Editing a nanobody against a bacterial DUF433 protein

The nanobody covered a patch of helices and neighboring loops on its target, a bacterial DUF433 domain-containing protein. That surface mixed charged and polar side chains with nonpolar spots and exposed backbone. The structures and binding effects described here were all computed, so none should be taken as an experimental result.

Target sequence: MTTIAVNAAGWSREERELIPADSPLAQYISVNPGRMSGEPCFRGTRVPVQTLFDHLASGDGLVAFLAGFPNVTREVAVGVIELASRGMLEGLRRL

Starting nanobody: QVQLVESGGGSAQPGGSLRLSCAVSGSNFSIYQMGWFRQAPGKQRELVARIFTDDGSTNYADSVKGRFTISRDNGWNTVYLQSNSLKPEDSAVYYCNVNVYDRSSGLYRQYWGQGTQVTVSS

A model of the two together, with the target as the first chain:
């Protein structure tokens, strides 16, 4: 099991990554029980994925999120939004 | 609500030092990251240093590594930036940035200080 810790501020995750390598989530998200109590974070960071969605929901917006979390690129943030939208809609269409 | 009060800015000569402080007050939140950004005239705001509350790890901009040190008090109510070996290029408005989990709303929120000027003479 290999952790990719791009500029992870001294954090290294080796063997506890819970996101399967072949998942579409793996390029964006990491879940490790030893980091932030297992909070899903943007891959290579300690930035909770929920923070992005909370900025969107509160009206602060994507630009404010990116300004405070420069270790999360716009491409990654948009990718997560698109994946969340697709996953939710595909799940609903199967009902 | 979260309130941030920055202090410790001012003027310095090249090679000098300044210690910035950011006091955090309020209730019903848990801090998970604290940090410092800076913005020089005509430039975009940039991350200078960040510290994470879960394990105390730090992250620094390459331009300040070895010269600046981020730290905090034992209660995580104040974050500091010890800025040594100052250069004219360090002149900027420095902003405290605090990232919290707001227990009353269940939402993650970020807060910014109003900024404190650091001026290093050329």
């Amino acid at each position: 099991m290999t952790t990719i810790a791009v500029n992870a501020a001294g954090w290294s995750r080796e063997e506890r990554e819970l996101i399967p390598a072949d998942s579409p989530l793996a390029q964006y998200i990491s879940v490790n029980p030893g980091r932030m109590s297992g909070e899903p974070c943007f891959r290579g960071t300690r930035v909770p994925v929920q923070t992005l969605f909370d900025h969107l929901a509160s009206g602060d917006g994507l630009v404010a999120f990116l300004a405070g979390f420069p270790n999360v690129t716009r491409e990654v943030a948009v990718g997560v939004i698109e994946l969340a939208s697709r996953g939710m809609l595909e799940g609903l269409r199967r009902l | 609500q979260v309130q941030l009060v920055e202090s410790g800015g001012g003027s310095a000569q090249p090679g000098g030092s300044l210690r910035l402080s950011c006091a955090v007050s309020g209730s019903n939140f848990s801090i998970y990251q604290m940090g410092w950004f800076r913005q020089a005239p005509g430039k975009q705001r940039e991350l200078v240093a960040r510290i994470f509350t879960d394990d105390g790890s730090t992250n620094y901009a390459d331009s300040v590594k070895g010269r600046f040190t981020i730290s905090r008090d034992n209660g995580w109510n104040t974050v500091y930036l010890q800025s040594n070996s100052l250069k004219p290029e360090d002149s900027a408005v420095y902003y405290c940035n605090v990232n919290v989990y707001d227990r009353s709303s269940g939402l993650y929120r970020q807060y910014w200080g109003q900024g404190t000027q650091v001026t290093v003479s050329s």

Numbering runs sequentially along each chain, with no antibody scheme. Edits always refer to the binder, and each variant was compared with the parent, meaning the best design up to that point.

The first variant combined Q33F in CDR1 with R50I and N59Y in CDR2. Q33 and R50 had hydrogen-bonded to the backbone of target R46 and G68, respectively, while N59 had no steady contact. Should these edits be made, the prediction ran, recognition would deteriorate sharply. No reliable pose emerged. Phenylalanine and isoleucine side chains cannot supply those hydrogen bonds, a possible cause, though no edit was tested alone.

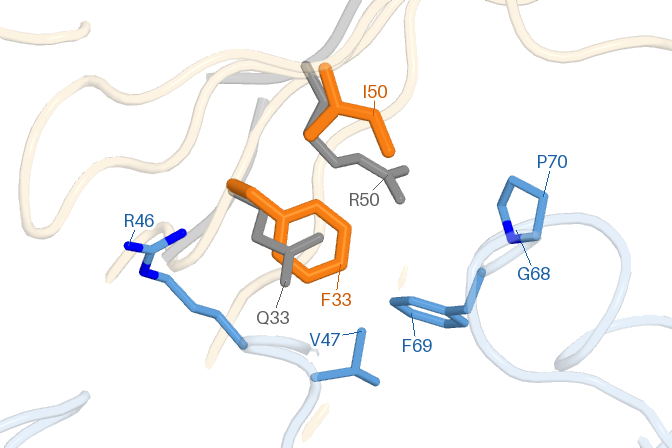
Q33F and R50I near target R46, G68 and P70, with old side chains gray, new ones orange and target residues blue. Here and below, any dashes link polar atoms that lie close in one sampled model; the text goes by what most predictions agree on, which may be fewer bonds.

Next came D55Y in CDR2, with L107R and Y108H in CDR3. Binder D55 had formed a salt bridge with target R46, and L107 had rested against target D54. Y108 had lain across target P48, Q50 and T51, its backbone hydrogen-bonded to target D54. This variant was predicted to bind far less tightly than the parent. Its placement was uncertain, but removing a charge pair while shrinking a well-packed ring could plausibly explain the loss.

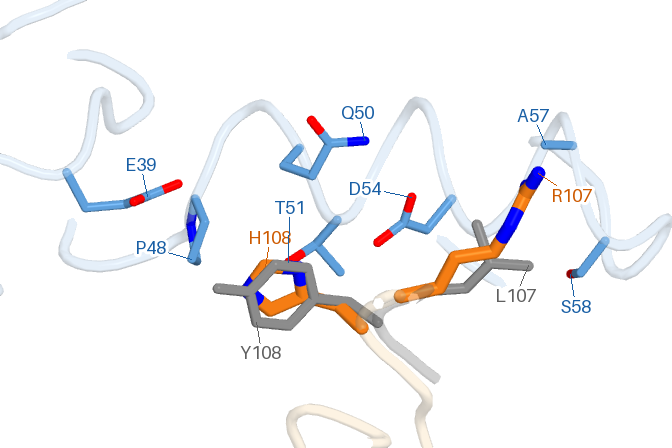
Y108H and L107R beside target P48, Q50, T51 and D54.

Q110V changed a CDR3 glutamine that had packed against target H55 and hydrogen-bonded to both H55 and the backbone of A64. With valine in place, predicted binding fell steeply. The model could not settle on a pose. Valine is short and branches close to the backbone, so it may have fitted poorly where glutamine had reached across.

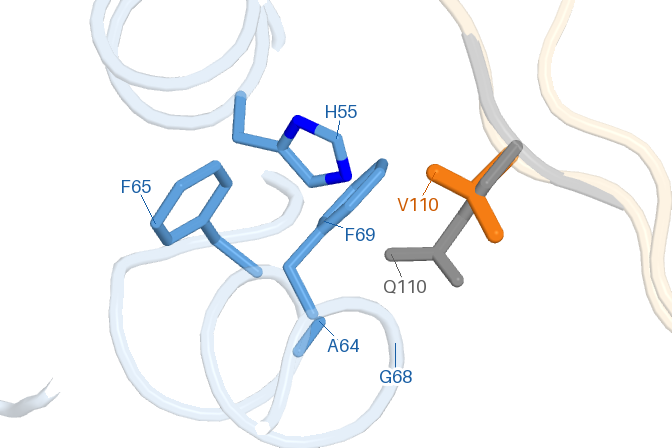
Q110V overlaid on the parent's pose, near target H55, A64 and F69.

N99W and Y108D were paired in CDR3, where N99 had touched target F69 and Y108 had covered target P48, Q50 and T51. The computed call was much worse. There was no dependable complex to inspect. Tryptophan might have crowded the site, or aspartate might have left the tyrosine's patch bare while bringing negative charge near target D54.

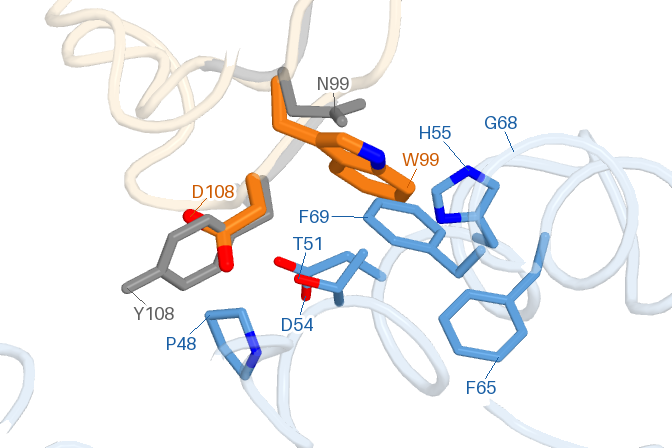
Y108D and N99W overlaid on the parent's pose, near target P48, T51, D54 and F69.

D54Y replaced the binder's own D54, a CDR2 residue that had hydrogen-bonded to the backbone of target M36 and formed a salt bridge with R46. Were this edit made, recognition would be expected to deteriorate badly. No convincing pose was found. Since this was a lone edit, it suggested that the small, charged carboxylate mattered beside the target's arginine.

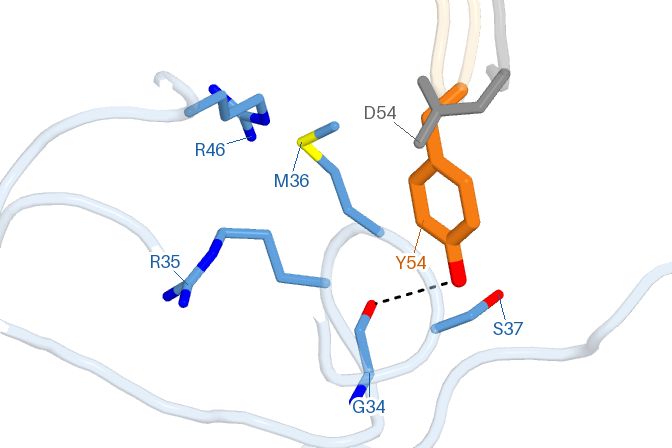
D54Y beside target R35, M36 and R46.

G106N and Y108V both sat in CDR3. The backbone of G106 had hydrogen-bonded to target Q50, which Y108 also touched, along with P48 and T51. The variant was modelled as binding far less tightly than the parent and could not be placed reliably. Every replacement of Y108 had now accompanied a large loss, hinting that the broad ring was needed, but each had come with other edits.

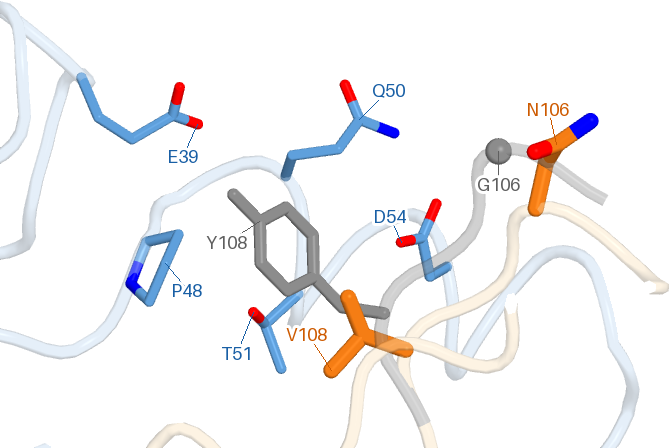
Y108V and G106N near target E39, P48, Q50 and T51.

Another variant combined D54Y with N97T and N99T in CDR3. Binder D54 had engaged target M36 and R46, N97 had only grazed target G68, and N99 had leaned on target F69. With these edits in place, predicted binding fell a long way. The pose was unresolved. D54Y had done as much alone, so little could be learned about the threonines.

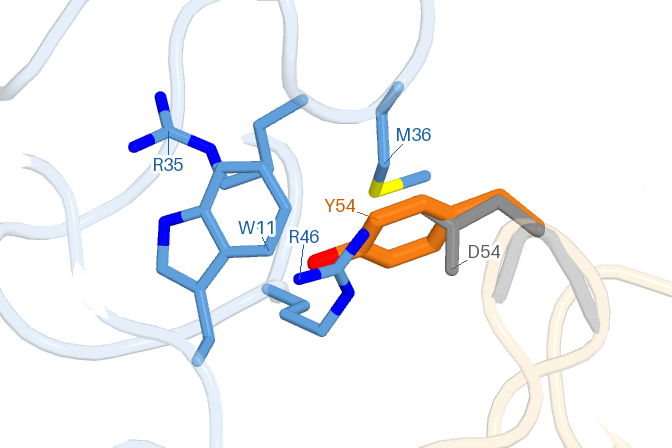
D54Y overlaid on the parent's pose, near target R35, M36 and R46.

L107K altered the CDR3 leucine lying against target D54. The predicted call was better, and this variant became the parent. Lysine still packed against that aspartate. Its long chain could preserve the contact while its positive tip probably suited the acidic neighbor, although no salt bridge appeared.

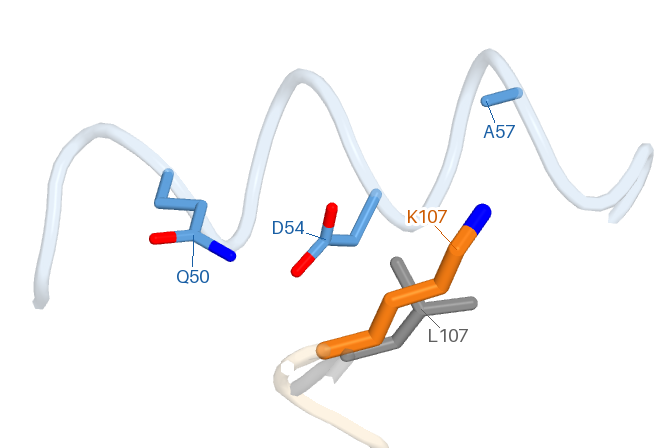
L107K beside target Q50, D54 and A57.

G106M added a side chain to the CDR3 glycine whose backbone bonded to target Q50. Should this edit be made, recognition was predicted to continue essentially unaltered, so the parent stayed. Methionine kept the backbone bond and gained no contact, presumably because its side chain pointed away from the target.

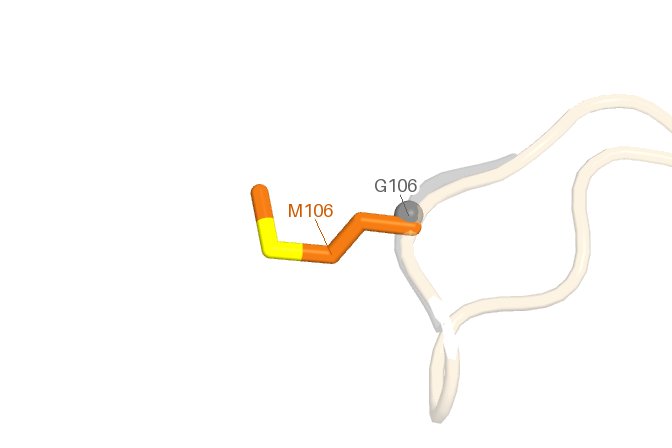
G106M, with no target residue close enough to be drawn.

F52Y in CDR2 came with N99L and R109K in CDR3. F52 had packed against target R46, N99 against target F69, and R109 had no lasting contact. This variant was predicted to bind more tightly than the parent, and all three edits were carried forward. Y52 and L99 kept the same partners, and K109 stayed free. Binder Q110 gained contact with target F69, while binder Y32 lost contact with target P48. Leucine may have suited the phenylalanine ring better than polar asparagine, but the credit belonged to the set.

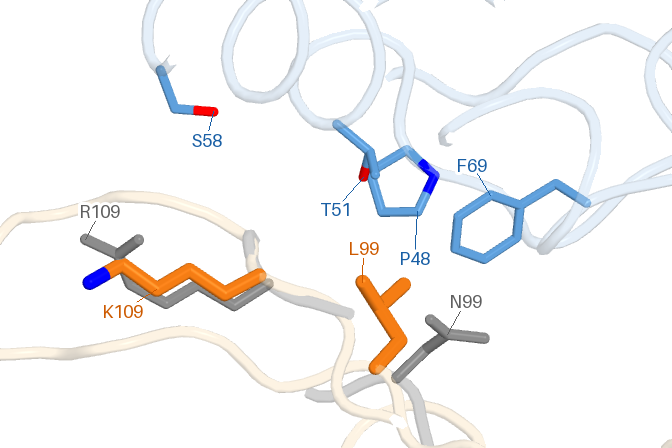
N99L and R109K with target P48, T51, S58 and F69.

Y32F in CDR1 was paired with L99D in CDR3. Y32 had rested on target M36, and L99 on target F69. With both in place, predicted binding fell, and the parent was kept. F32 touched target M36, P48 and F69, and D99 still met F69, but binder Q33 lost its bond to the backbone of target R46. The cost of putting a charge against a nonpolar ring may have outweighed the extra packing.

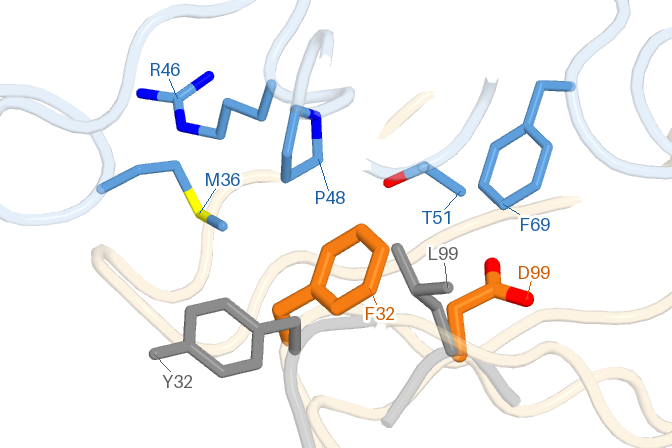
Y32F and L99D near target M36, P48 and F69.

R50W and D55R in CDR2 were combined with L99I in CDR3. The old residues had bonded to the backbone of target G68, paired with target R46 and packed against target F69, respectively. The computed call was far worse. W50 lay against target P70 and N71 without the G68 bond, and I99 still touched F69. R55 bonded to the backbone of target G34 but sat close to R46. Elsewhere, binder Y32 regained target P48 and binder Q33 lost its hydrogen bond. Turning a salt bridge into a repulsion seemed the likeliest problem, though it was not isolated.

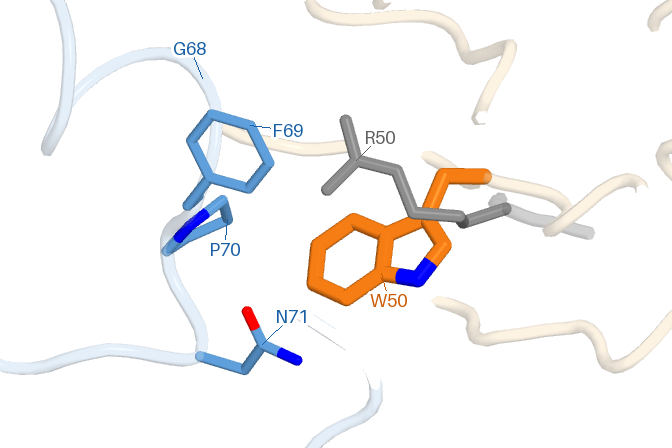
R50W beside target G68, F69, P70 and N71.

Q110L revisited the CDR3 glutamine, which by then touched target H55 and F69 and hydrogen-bonded to H55 and the A64 backbone. Were leucine put there, recognition would be expected to continue about the same, and the parent was retained. L110 kept only the F69 contact, while binder Q33 traded its hydrogen bond for packing against F69. The glutamine's bonds were thus apparently replaceable. Leucine's longer reach might explain the contrast with valine, although the parents also differed.

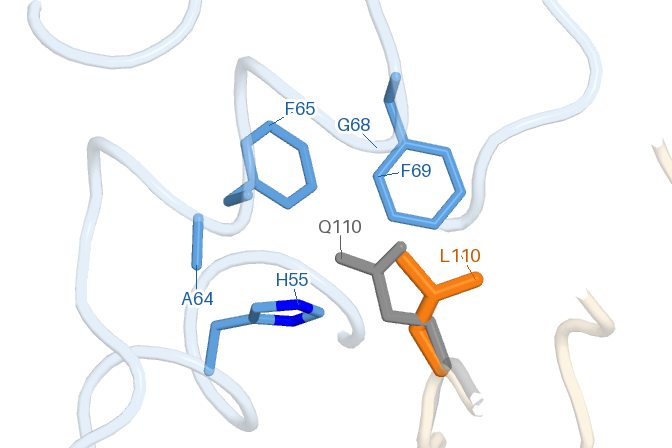
Q110L near target H55, A64 and F69.

Q33W in CDR1 joined R50Q and Y52E in CDR2. Q33 and R50 had bonded to the backbone of target R46 and G68, and Y52 had packed against R46. The variant was predicted to bind far less tightly than the parent, and it yielded no trustworthy pose. Added bulk at 33, a shorter reach at 50 or the missing ring at 52 could each have contributed.

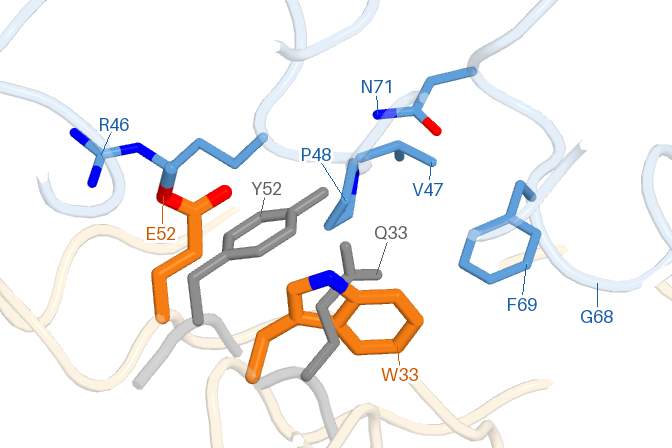
Q33W and Y52E near target R46, P48, G68 and F69.

D54V replaced the CDR2 aspartate that packed against target M36 and R46, bonded to the M36 backbone and formed a salt bridge with R46. With valine there, predicted binding fell sharply. Only the packing against M36 survived. Taken with D54Y, this pointed to the carboxylate's polar interactions, since even a similarly sized residue could not stand in.

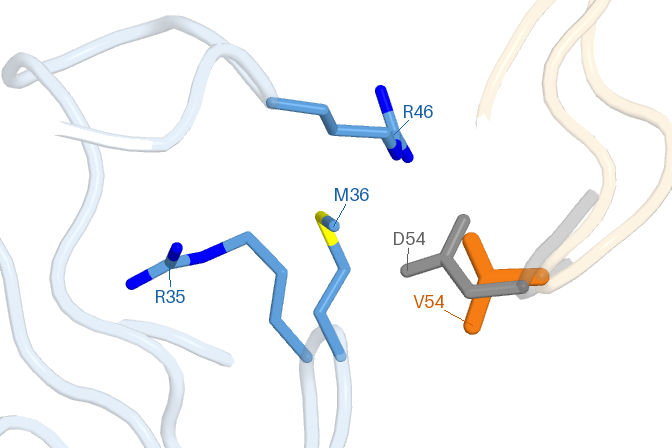
D54V beside target R35, M36 and R46.

Y32I in CDR1 was combined with D102N in CDR3. Y32 had touched target M36, while D102 had no steady partner. The predicted call was better, and both edits were kept. I32 still packed against M36 and N102 remained free. Binder K109 gained a salt bridge with target D60, and binder Q33 lost its backbone partner. Isoleucine may have fitted the methionine well, or removing a negative charge may have freed K109, but the two effects could not be separated.

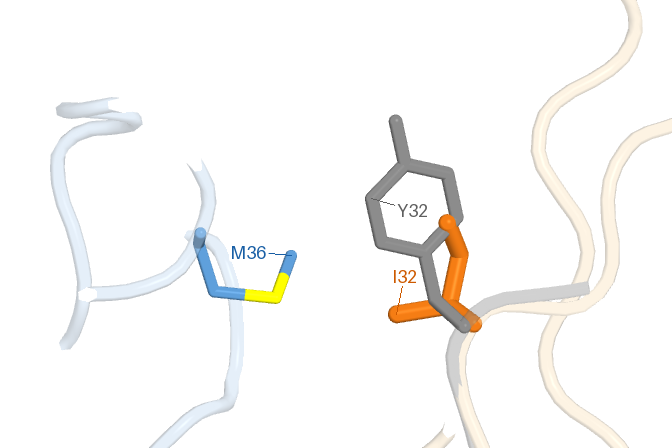
Y32I beside target M36.

That variant was the best overall, carrying Y32I, F52Y, N99L, D102N, L107K and R109K. It was predicted to bind far better than the starting nanobody, with a confidently modelled interface.

Final nanobody: QVQLVESGGGSAQPGGSLRLSCAVSGSNFSIIQMGWFRQAPGKQRELVARIYTDDGSTNYADSVKGRFTISRDNGWNTVYLQSNSLKPEDSAVYYCNVLVYNRSSGKYKQYWGQGTQVTVSS

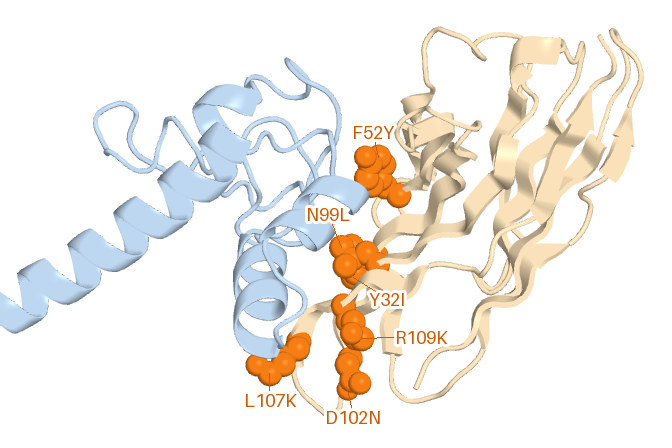
The final complex, with the target pale blue, the binder pale orange and side chains that differ from the start as orange spheres.

For this target, the predictions favored acidic CDR2 residues around target R46. The clearest case was binder D54, supported by D55 and an aromatic ring at 52. They also favored lysine at binder 107 beside target D54 and, on less direct evidence, at 109 near target D60.

The best design used aliphatic side chains at binder 32 and 99 against target M36 and F69. Binder Y108 covered target P48, Q50 and T51 and hydrogen-bonded to E39, while binder R50 bonded to the backbone of target G68. Both looked worth keeping, though neither was changed alone. Framework residues F37, L47 and W112, never edited, covered target G68 and P70. Binder position 110 accepted glutamine or leucine, position 106 tolerated methionine, and the Q33 hydrogen bond appeared dispensable.

The predictions argued most directly against losing the carboxylate at binder 54 or putting valine at 110. Combined edits also cautioned against a positive charge facing target R46, an acid against target F69 and a smaller side chain at binder 108.